# Substitutions in a nanobody designed against ApaG

The starting design is a 112-residue nanobody (VHH) that has no settled placement on its target, the protein ApaG from Alteromonadaceae. The structures and binding effects described here, however plausible, are computed predictions rather than measurements.

Target sequence: MDNVDVEVKIDIQVETGYLEQHSVEEEQQYAFYYSIRIENLSDMPLQILRRYWLITDGDGDTKEVEGEGVIGKQPRLGPNQHFEYTSSAVIPTEVGVMQGSYTLSDDQGQLYQAEIPAFRLAKPSALH

Starting design: EVQLVESGGGLVQAGGSLRLSCVASGISFRSFYIAWYRQPPGNERDWVATIMGDSTDYADSVKGRFTVSRDNAKNTLYLQMNSLEPEDTATYYCWDDSYDIWGQGTLVTVSS

Here is the predicted structure of the unmutated complex.
Amino acid sequence: MDNVDVEVKIDIQVETGYLEQHSVEEEQQYAFYYSIRIENLSDMPLQILRRYWLITDGDGDTKEVEGEGVIGKQPRLGPNQHFEYTSSAVIPTEVGVMQGSYTLSDDQGQLYQAEIPAFRLAKPSALH
Amino acid sequence: EVQLVESGGGLVQAGGSLRLSCVASGISFRSFYIAWYRQPPGNERDWVATIMGDSTDYADSVKGRFTVSRDNAKNTLYLQMNSLEPEDTATYYCWDDSYDIWGQGTLVTVSS
């Protein structure tokens, strides 16, 4: 298969933090930021078209988010270019996990998936 | 159910001002990341401005002319648009990143 020889290599790095002043703990609303750095390590330009998130809270309940772009943008990354952004999530528990994927397109309209490795959301006191 | 409702659109002459509102219902007022987008006639939806916590960010085409703000007591996000140009003609939408929901849009028409 000719498409198997074209490898899409995307590096994804994530940082997170608890947003105490944007949380309403009395109402079970725990807010976190996540900052993502996406780097295109492929030999071709790729455009980020869509995102998918699976968010699992501390009680094991899940929420899915799917939408166009990231922070309202569909960045086009040439080889070795990167894009960084910060966004947020609200969960009903002090800890949770996020994971997902990006849908990318090459200049010919072929679609690819880049997996986002799972990362933890945690209020600092919940890490004891 | 969670909804965003925009209002405040209308016809305005170039150089004028308009204030758009986006009222949130069915959600906690603690939404952290909310943005304004616009869709010019016959074109794709473009990002306009974002408010994330206490920070704001703007598209280059509107920087210095548009101001985004929020009033948590009224569950309302605002877009103050000054020095309007015909190129600002579009349907304006608000969007909440945390819930991934859009409003229905409000039409702004800027005549020269």
């Amino acid at each position: 298969m000719d498409n198997v020889d074209v490898e899409v290599k995307i590096d994804i790095q994530v940082e997170t933090g608890y947003l105490e002043q944007h949380s309403v703990e009395e109402e079970q609303q725990y807010a976190f930021y996540y900052s993502i750095r996406i780097e295109n390590l492929s030999d071709m330009p790729l455009q980020i078209l869509r995102r998918y998130w699976l968010i699992t809270d501390g009680d094991g309940d899940t929420k899915e988010v799917e939408g166009e772009g990231v922070i309202g943008k569909q960045p086009r990354l040439g080889p070795n270019q990167h894009f960084e952004y910060t966004s947020s999530a609200v969960i009903p528990t002090e800890v949770g996990v996020m994971q997902g994927s990006y849908t990318l397109s090459d200049d010919q309209g072929q679609l690819y998936q880049a997996e986002i490795p799972a990362f933890r959301l945690a209020k600092p006191s919940a890490l004891h | 159910e969670v909804q965003l409702v925009e209002s405040g659109g209308g016809l305005v002459q170039a150089g004028g001002s308009l204030r758009l509102s986006c009222v949130a219902s069915g959600i906690s007022f603690r939404s952290f990341y909310i943005a304004w987008y616009r869709q010019p006639p016959g074109n794709e939806r473009d990002w306009v401005a974002t408010i994330m916590g206490d920070s704001t960010d703007y598209a280059d085409s509107v920087k210095g002319r548009f101001t985004v703000s929020r009033d948590n007591a009224k569950n309302t996000l605002y877009l103050q648009m000054n020095s309007l140009e015909p190129e600002d003609t579009a349907t304006y939408y608000c969007w909440d990143d945390s819930y991934d929901i859009w409003g229905q849009g409000t039409l702004v028409t800027v005549s020269s």

Residues are numbered sequentially along each chain, not by an antibody scheme. CDR1, CDR2 and CDR3 are the binder's variable loops. Each step alters the best design so far, called the reference, and is compared with it.

## Step 1: F32R and D100T

Predicted binding strength for the F32R and D100T variant is lower than for the reference. The pair replaces an aromatic ring in CDR1 with a positive charge and removes a negative charge from CDR3. Neither design has a reliable pose, so contacts cannot explain the loss, and both substitutions are dropped.

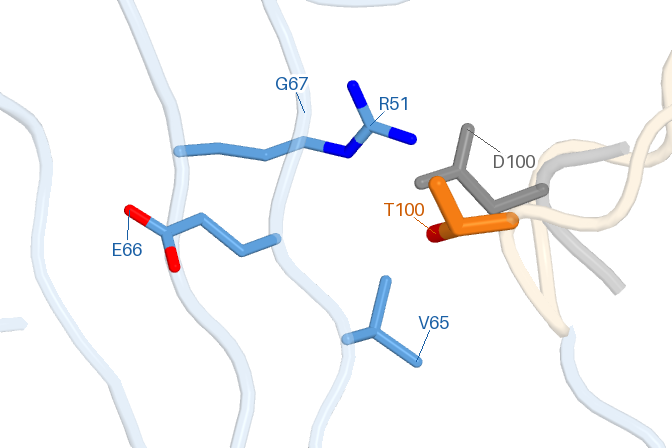
D100T near target R51, V65, E66 and G67, with the old side chain gray, the new one orange and target residues blue. These views use one predicted model apiece and draw its polar contacts as dashes; a bond that most other predictions lack is treated as absent in the text.

## Step 2: D97Q

With D97Q in place, the binder is expected to bind the target worse. Glutamine removes a charge from CDR3 and lengthens the side chain by one carbon. The placement remains uncertain, leaving it unclear which change matters, and the starting design stays the reference.

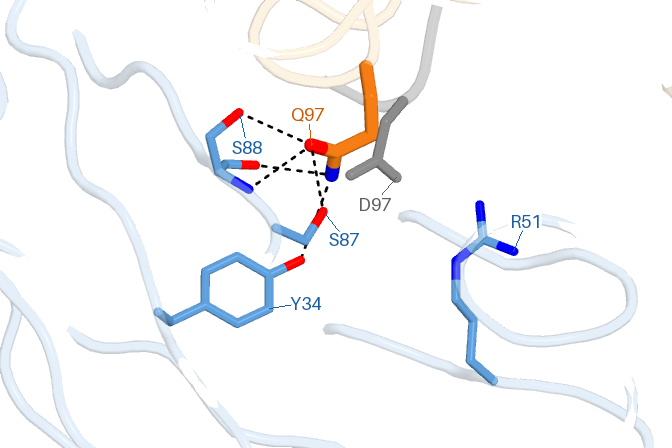
D97Q with target Y34, R51, S87 and S88.

## Step 3: F32T and Y33H

Judged against the reference, F32T with Y33H diminishes predicted binding. Two large neighbouring rings in CDR1 give way to smaller, more polar side chains. Losing hydrophobic surface may hurt, but there is no dependable pose to test that idea against. The pair is discarded.

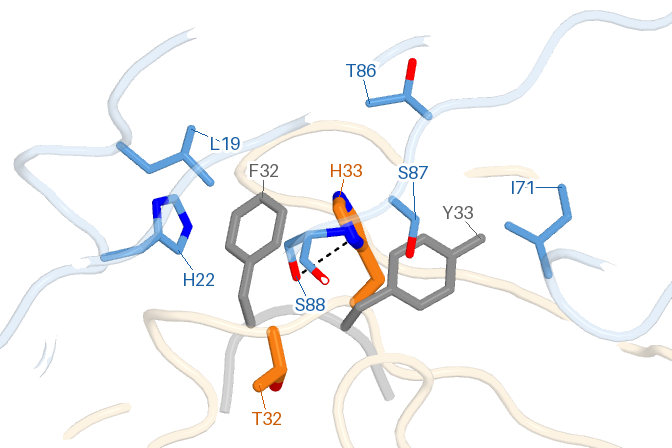
F32T and Y33H among target L19, H22, I71, T86, S87 and S88.

## Step 4: S98G

Relative to the reference, S98G makes the nanobody a far better binder in the prediction. A defined pose now appears, with the backbone of G98 in CDR3 hydrogen bonding to the backbone of target V90, a strand residue.

Glycine has no side chain and can adopt backbone angles that other residues find costly. Either property could let the loop come close enough to pair with the strand. S98G is carried forward.

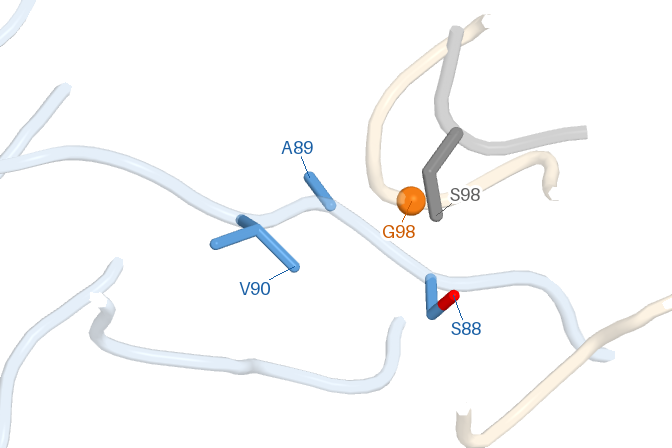
S98G beside target S88, A89 and V90.

## Step 5: S31L

Computed binding strength for the S31L variant is far below that of the reference. In CDR1, S31 hydrogen bonds through its backbone to target H22, whereas the leucine variant cannot be placed reliably. Leucine has the same backbone groups, so the damage is probably indirect, perhaps through a change in loop shape. Serine stays.

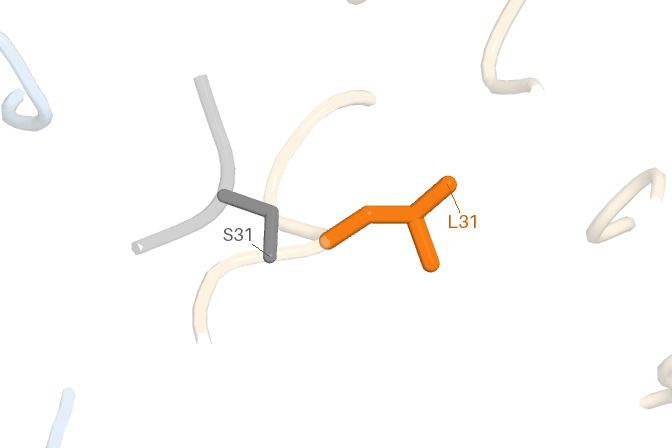
S31L, with no target residue close enough to be drawn.

## Step 6: R30V

With R30V in place, the binder is predicted to bind much worse. R30 in CDR1 lies against target H22 and V24, and hydrogen bonds to target H22 through its own backbone and to the backbone of target S23. Valine only grazes H22.

Elsewhere, binder F32 gains contact with target Y33, but binder D97 loses its hydrogen bond to target S88 and binder D100 leaves target V65. A short, branched side chain seems unable to reach along this target loop, and the disturbance extends to CDR3. Arginine is kept.

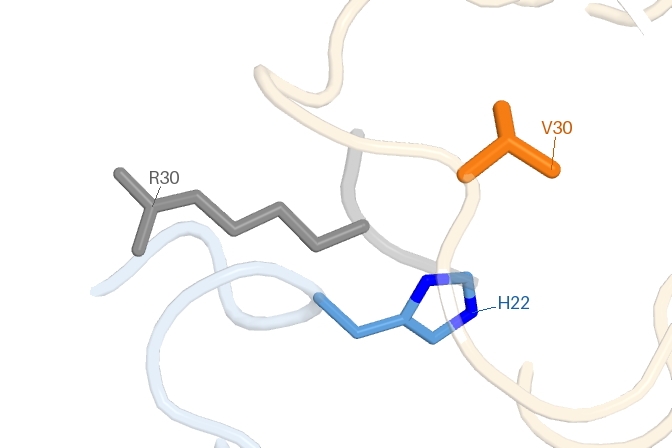
R30V near target H22, with the old binder laid onto the new pose.

## Step 7: G98I

Judged against the reference, G98I sharply reduces modelled binding. Where glycine pairs with the backbone of target V90, isoleucine leaves the binder without a trustworthy pose. Serine and isoleucine both fare far worse than glycine, suggesting that this spot has little room for a side chain or needs glycine's flexibility. G98 remains.

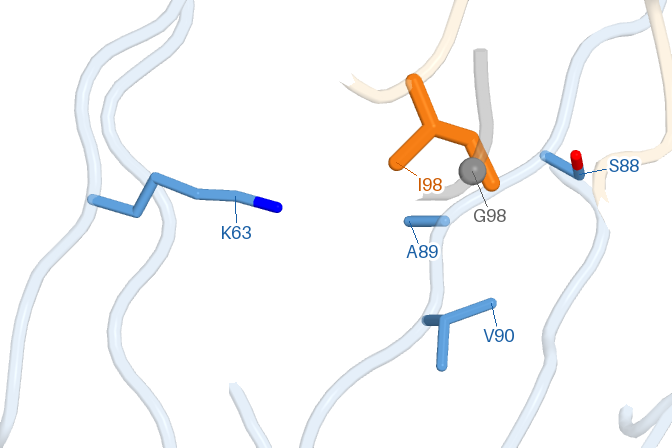
G98I with target K63, S88, A89 and V90.

## Step 8: Y33E

Relative to the reference, Y33E is expected to make a far poorer binder. The CDR1 tyrosine rests against target I71, and with glutamate the pose becomes uncertain. A carboxylate is costly to strip of water and is probably a poor replacement for a ring beside a hydrophobic isoleucine. Tyrosine is retained.

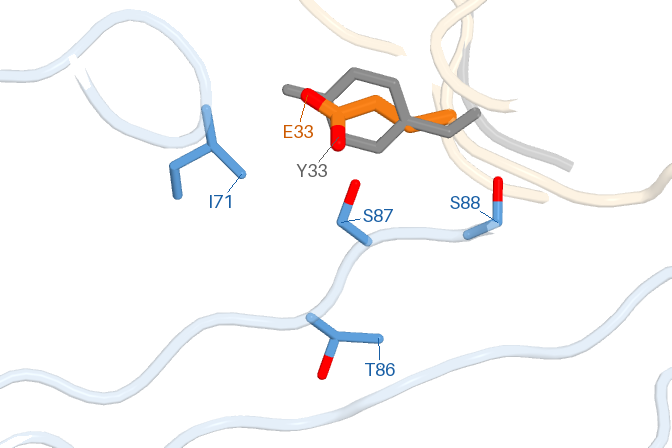
Y33E near target I71, T86, S87 and S88, with the variant laid onto the earlier design's pose.

## Step 9: Y99R

Predicted binding strength for the Y99R variant is higher than for the reference. In CDR3, arginine preserves tyrosine's hydrogen bond to target Q29 and its contact with target V90, though it no longer lies against Q29. Meanwhile, binder S28 gains backbone and side-chain hydrogen bonds to target E27.

Arginine's hydrocarbon stem and polar tip suit this mixed surface. The benefit may come from its charge or from the new CDR1 contacts. Y99R joins S98G in the reference.

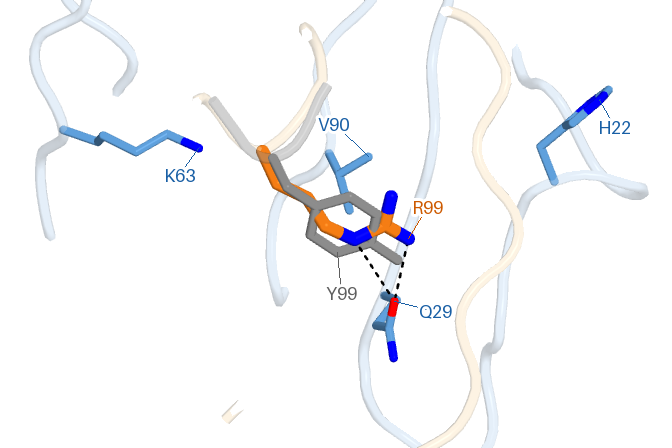
Y99R among target H22, Q29, K63 and V90.

## Step 10: D57P

With D57P in place, the binder is computed to bind far worse. D57 in CDR2 forms a salt bridge with target K73, while proline makes no lasting contact with the target. A new contact between binder F32 and target T86 does not compensate. Proline both removes the charge and constrains the backbone, so either could contribute. Aspartate stays.

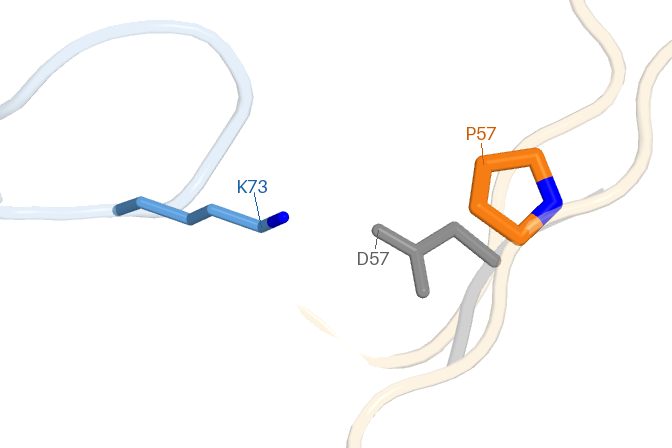
D57P beside target K73.

## Step 11: R99E

Judged against the reference, R99E greatly diminishes predicted binding. Glutamate forms a salt bridge with target K63 but gives up arginine's contacts with target Q29 and V90. Among other shifts, binder S28 loses its backbone hydrogen bond to target E27 and binder W47 leaves target G72, while binder R30, F32 and W95 gain contacts.

A new salt bridge does not guarantee improvement, and this one apparently comes at the expense of a better overall arrangement. The reference keeps R99.

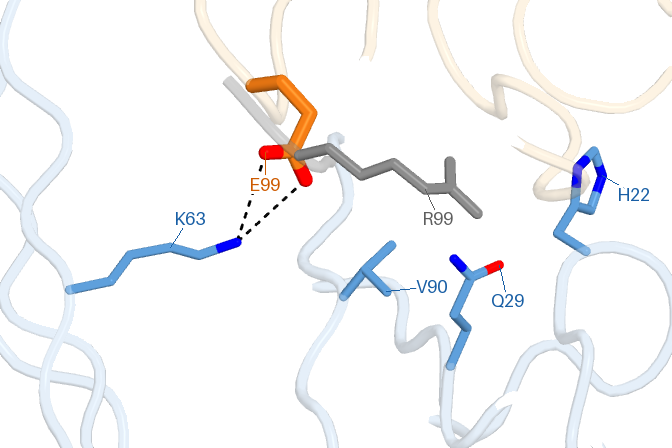
R99E among target H22, Q29, K63 and V90.

## Step 12: D97N

Relative to the reference, D97N gives a better predicted binder. Like aspartate, asparagine hydrogen bonds to target S87 and S88, including the S88 backbone. Binder Y33 also gains contact with target S87.

The two side chains are almost the same size, so a reasonable inference is that asparagine serves these uncharged partners without the cost of partly burying a charge. Glutamine is also neutral, and its loss in step 2 may reflect its extra length, although that design still has S98. D97N is carried forward.

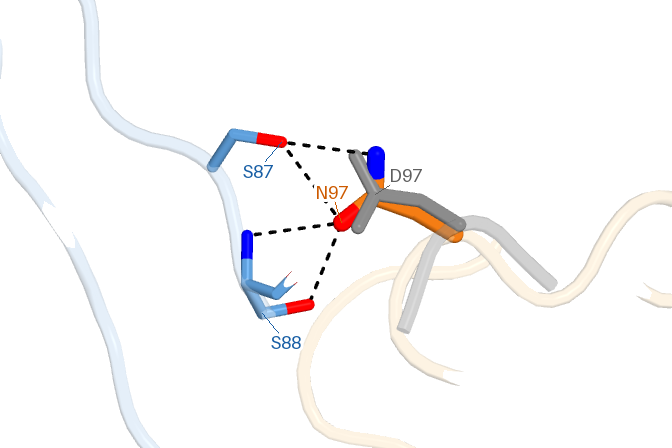
D97N beside target S87 and S88.

## Step 13: R30Y and D57W

Modelled binding strength for the R30Y and D57W variant is far lower than for the reference. Beforehand, binder R30 engages target H22, S23 and V24, and binder D57 pairs with target K73. With bulky rings replacing both charged side chains, no reliable pose emerges. Both positions are sensitive in earlier steps, but this loss cannot be assigned to either alone. Neither substitution is kept.

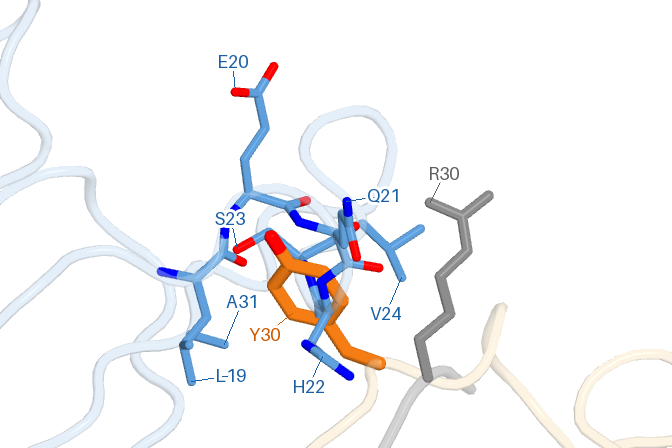
R30Y near target L19 through V24 and A31, with the variant laid onto the earlier design's pose.

## Step 14: N97Y

With N97Y in place, the binder is expected to bind much worse. Asparagine's hydrogen bonds to target S87 and S88 give way to an uncertain placement. Tyrosine can hydrogen bond too, but its hydroxyl sits at the far end of a rigid ring, probably too large for this close approach to the strand. Asparagine remains.

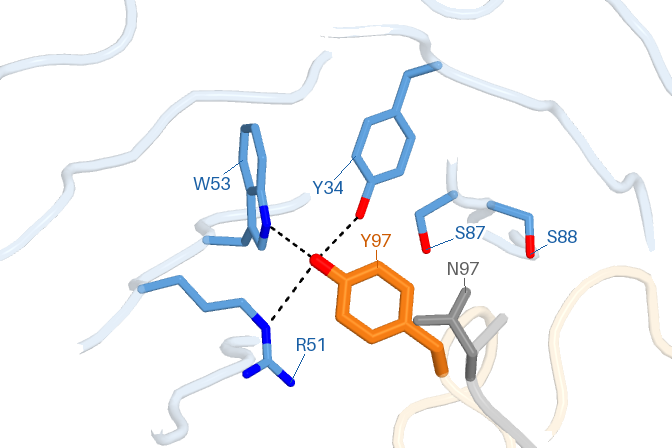
N97Y with target Y34, R51, W53, S87 and S88.

## Step 15: S28R and F29Y

Judged against the reference, S28R with F29Y improves predicted binding. In CDR1, R28 retains serine's contact with target V24 and its backbone hydrogen bond to target Q29, and adds a salt bridge with target E26. Binder F29 has no persistent target contact, and Y29 only brushes target V24 and Q29.

The salt bridge is an appealing explanation because it adds to the existing contacts, but neither substitution is tested alone. Both enter the reference.

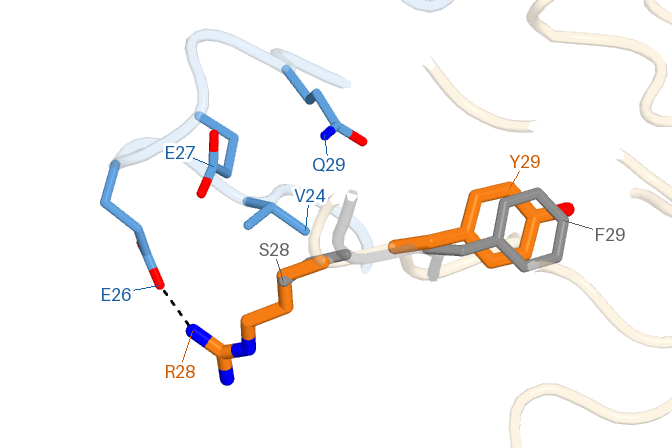
S28R and F29Y near target V24, E26, E27 and Q29.

## Step 16: F32H

Relative to the reference, F32H makes a poorer binder in the prediction. F32 in CDR1 bridges two parts of the target, touching L19 and H22 in a loop and S88 in a strand. Histidine keeps only the loop contacts, and binder G98 loses its backbone hydrogen bond to target S88. The smaller, more polar ring seems to fill this space less well, so phenylalanine stays.

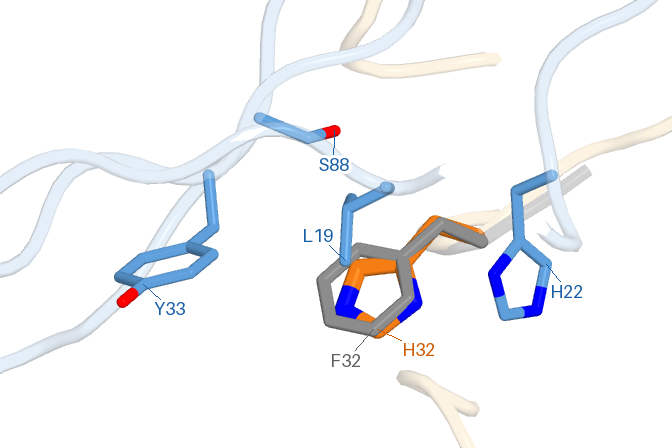
F32H among target L19, H22, Y33 and S88.

## Step 17: R99Y

Computed binding strength for the R99Y variant is far lower than for the reference. Tyrosine retains the hydrogen bond to target Q29, the backbone hydrogen bond to target K63 and the contact with target V90, and even adds packing against Q29.

These contacts do not explain the loss. A preference for positive charge would fit steps 9 and 11 as well, but remains an inference. Arginine is kept.

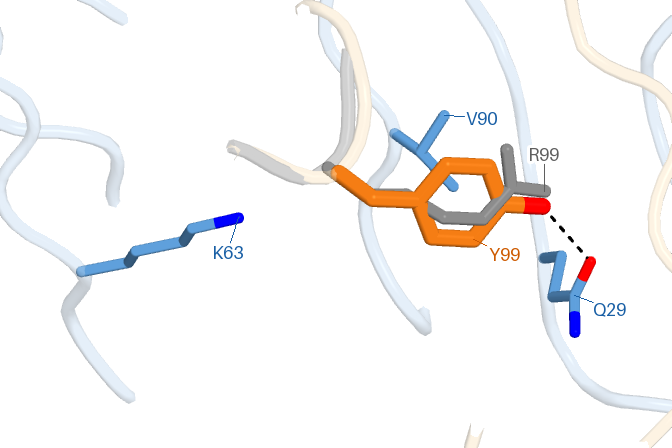
R99Y with target Q29, K63 and V90.

## The design with S28R, F29Y, D97N, S98G and Y99R

The best design overall is the reference established in step 15. It has a confidently modelled interface and is predicted to bind far better than the starting design.

Final design: EVQLVESGGGLVQAGGSLRLSCVASGIRYRSFYIAWYRQPPGNERDWVATIMGDSTDYADSVKGRFTVSRDNAKNTLYLQMNSLEPEDTATYYCWDNGRDIWGQGTLVTVSS

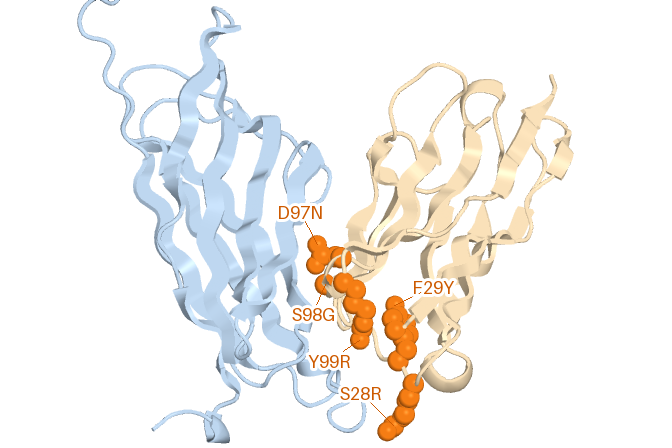
The whole final complex, with the target pale blue, the binder pale orange and the side chains that differ from the start as orange spheres.

## What ApaG wants from a binder

The predictions favor a CDR3 that lies close against the target strand from S87 to V90. That means glycine at binder position 98 for backbone pairing, a compact, neutral amide at 97 for the target serines, and arginine at 99 beside target Q29 and V90.

In CDR1, they favor a long arginine at 30 along target H22 and V24, phenylalanine at 32 between loop and strand, tyrosine at 33 against target I71, and serine over leucine at 31. Binder R28 and Y29 are favored as a pair, with the arginine reaching target E26. In CDR2, they favor aspartate at 57 opposite target K73.

The changes to avoid, on these predictions, are a side chain at binder position 98, extra bulk at 97 or 31, a short side chain at 30, a smaller polar ring at 32, glutamate at 33 or 99, tyrosine at 99, and proline at 57.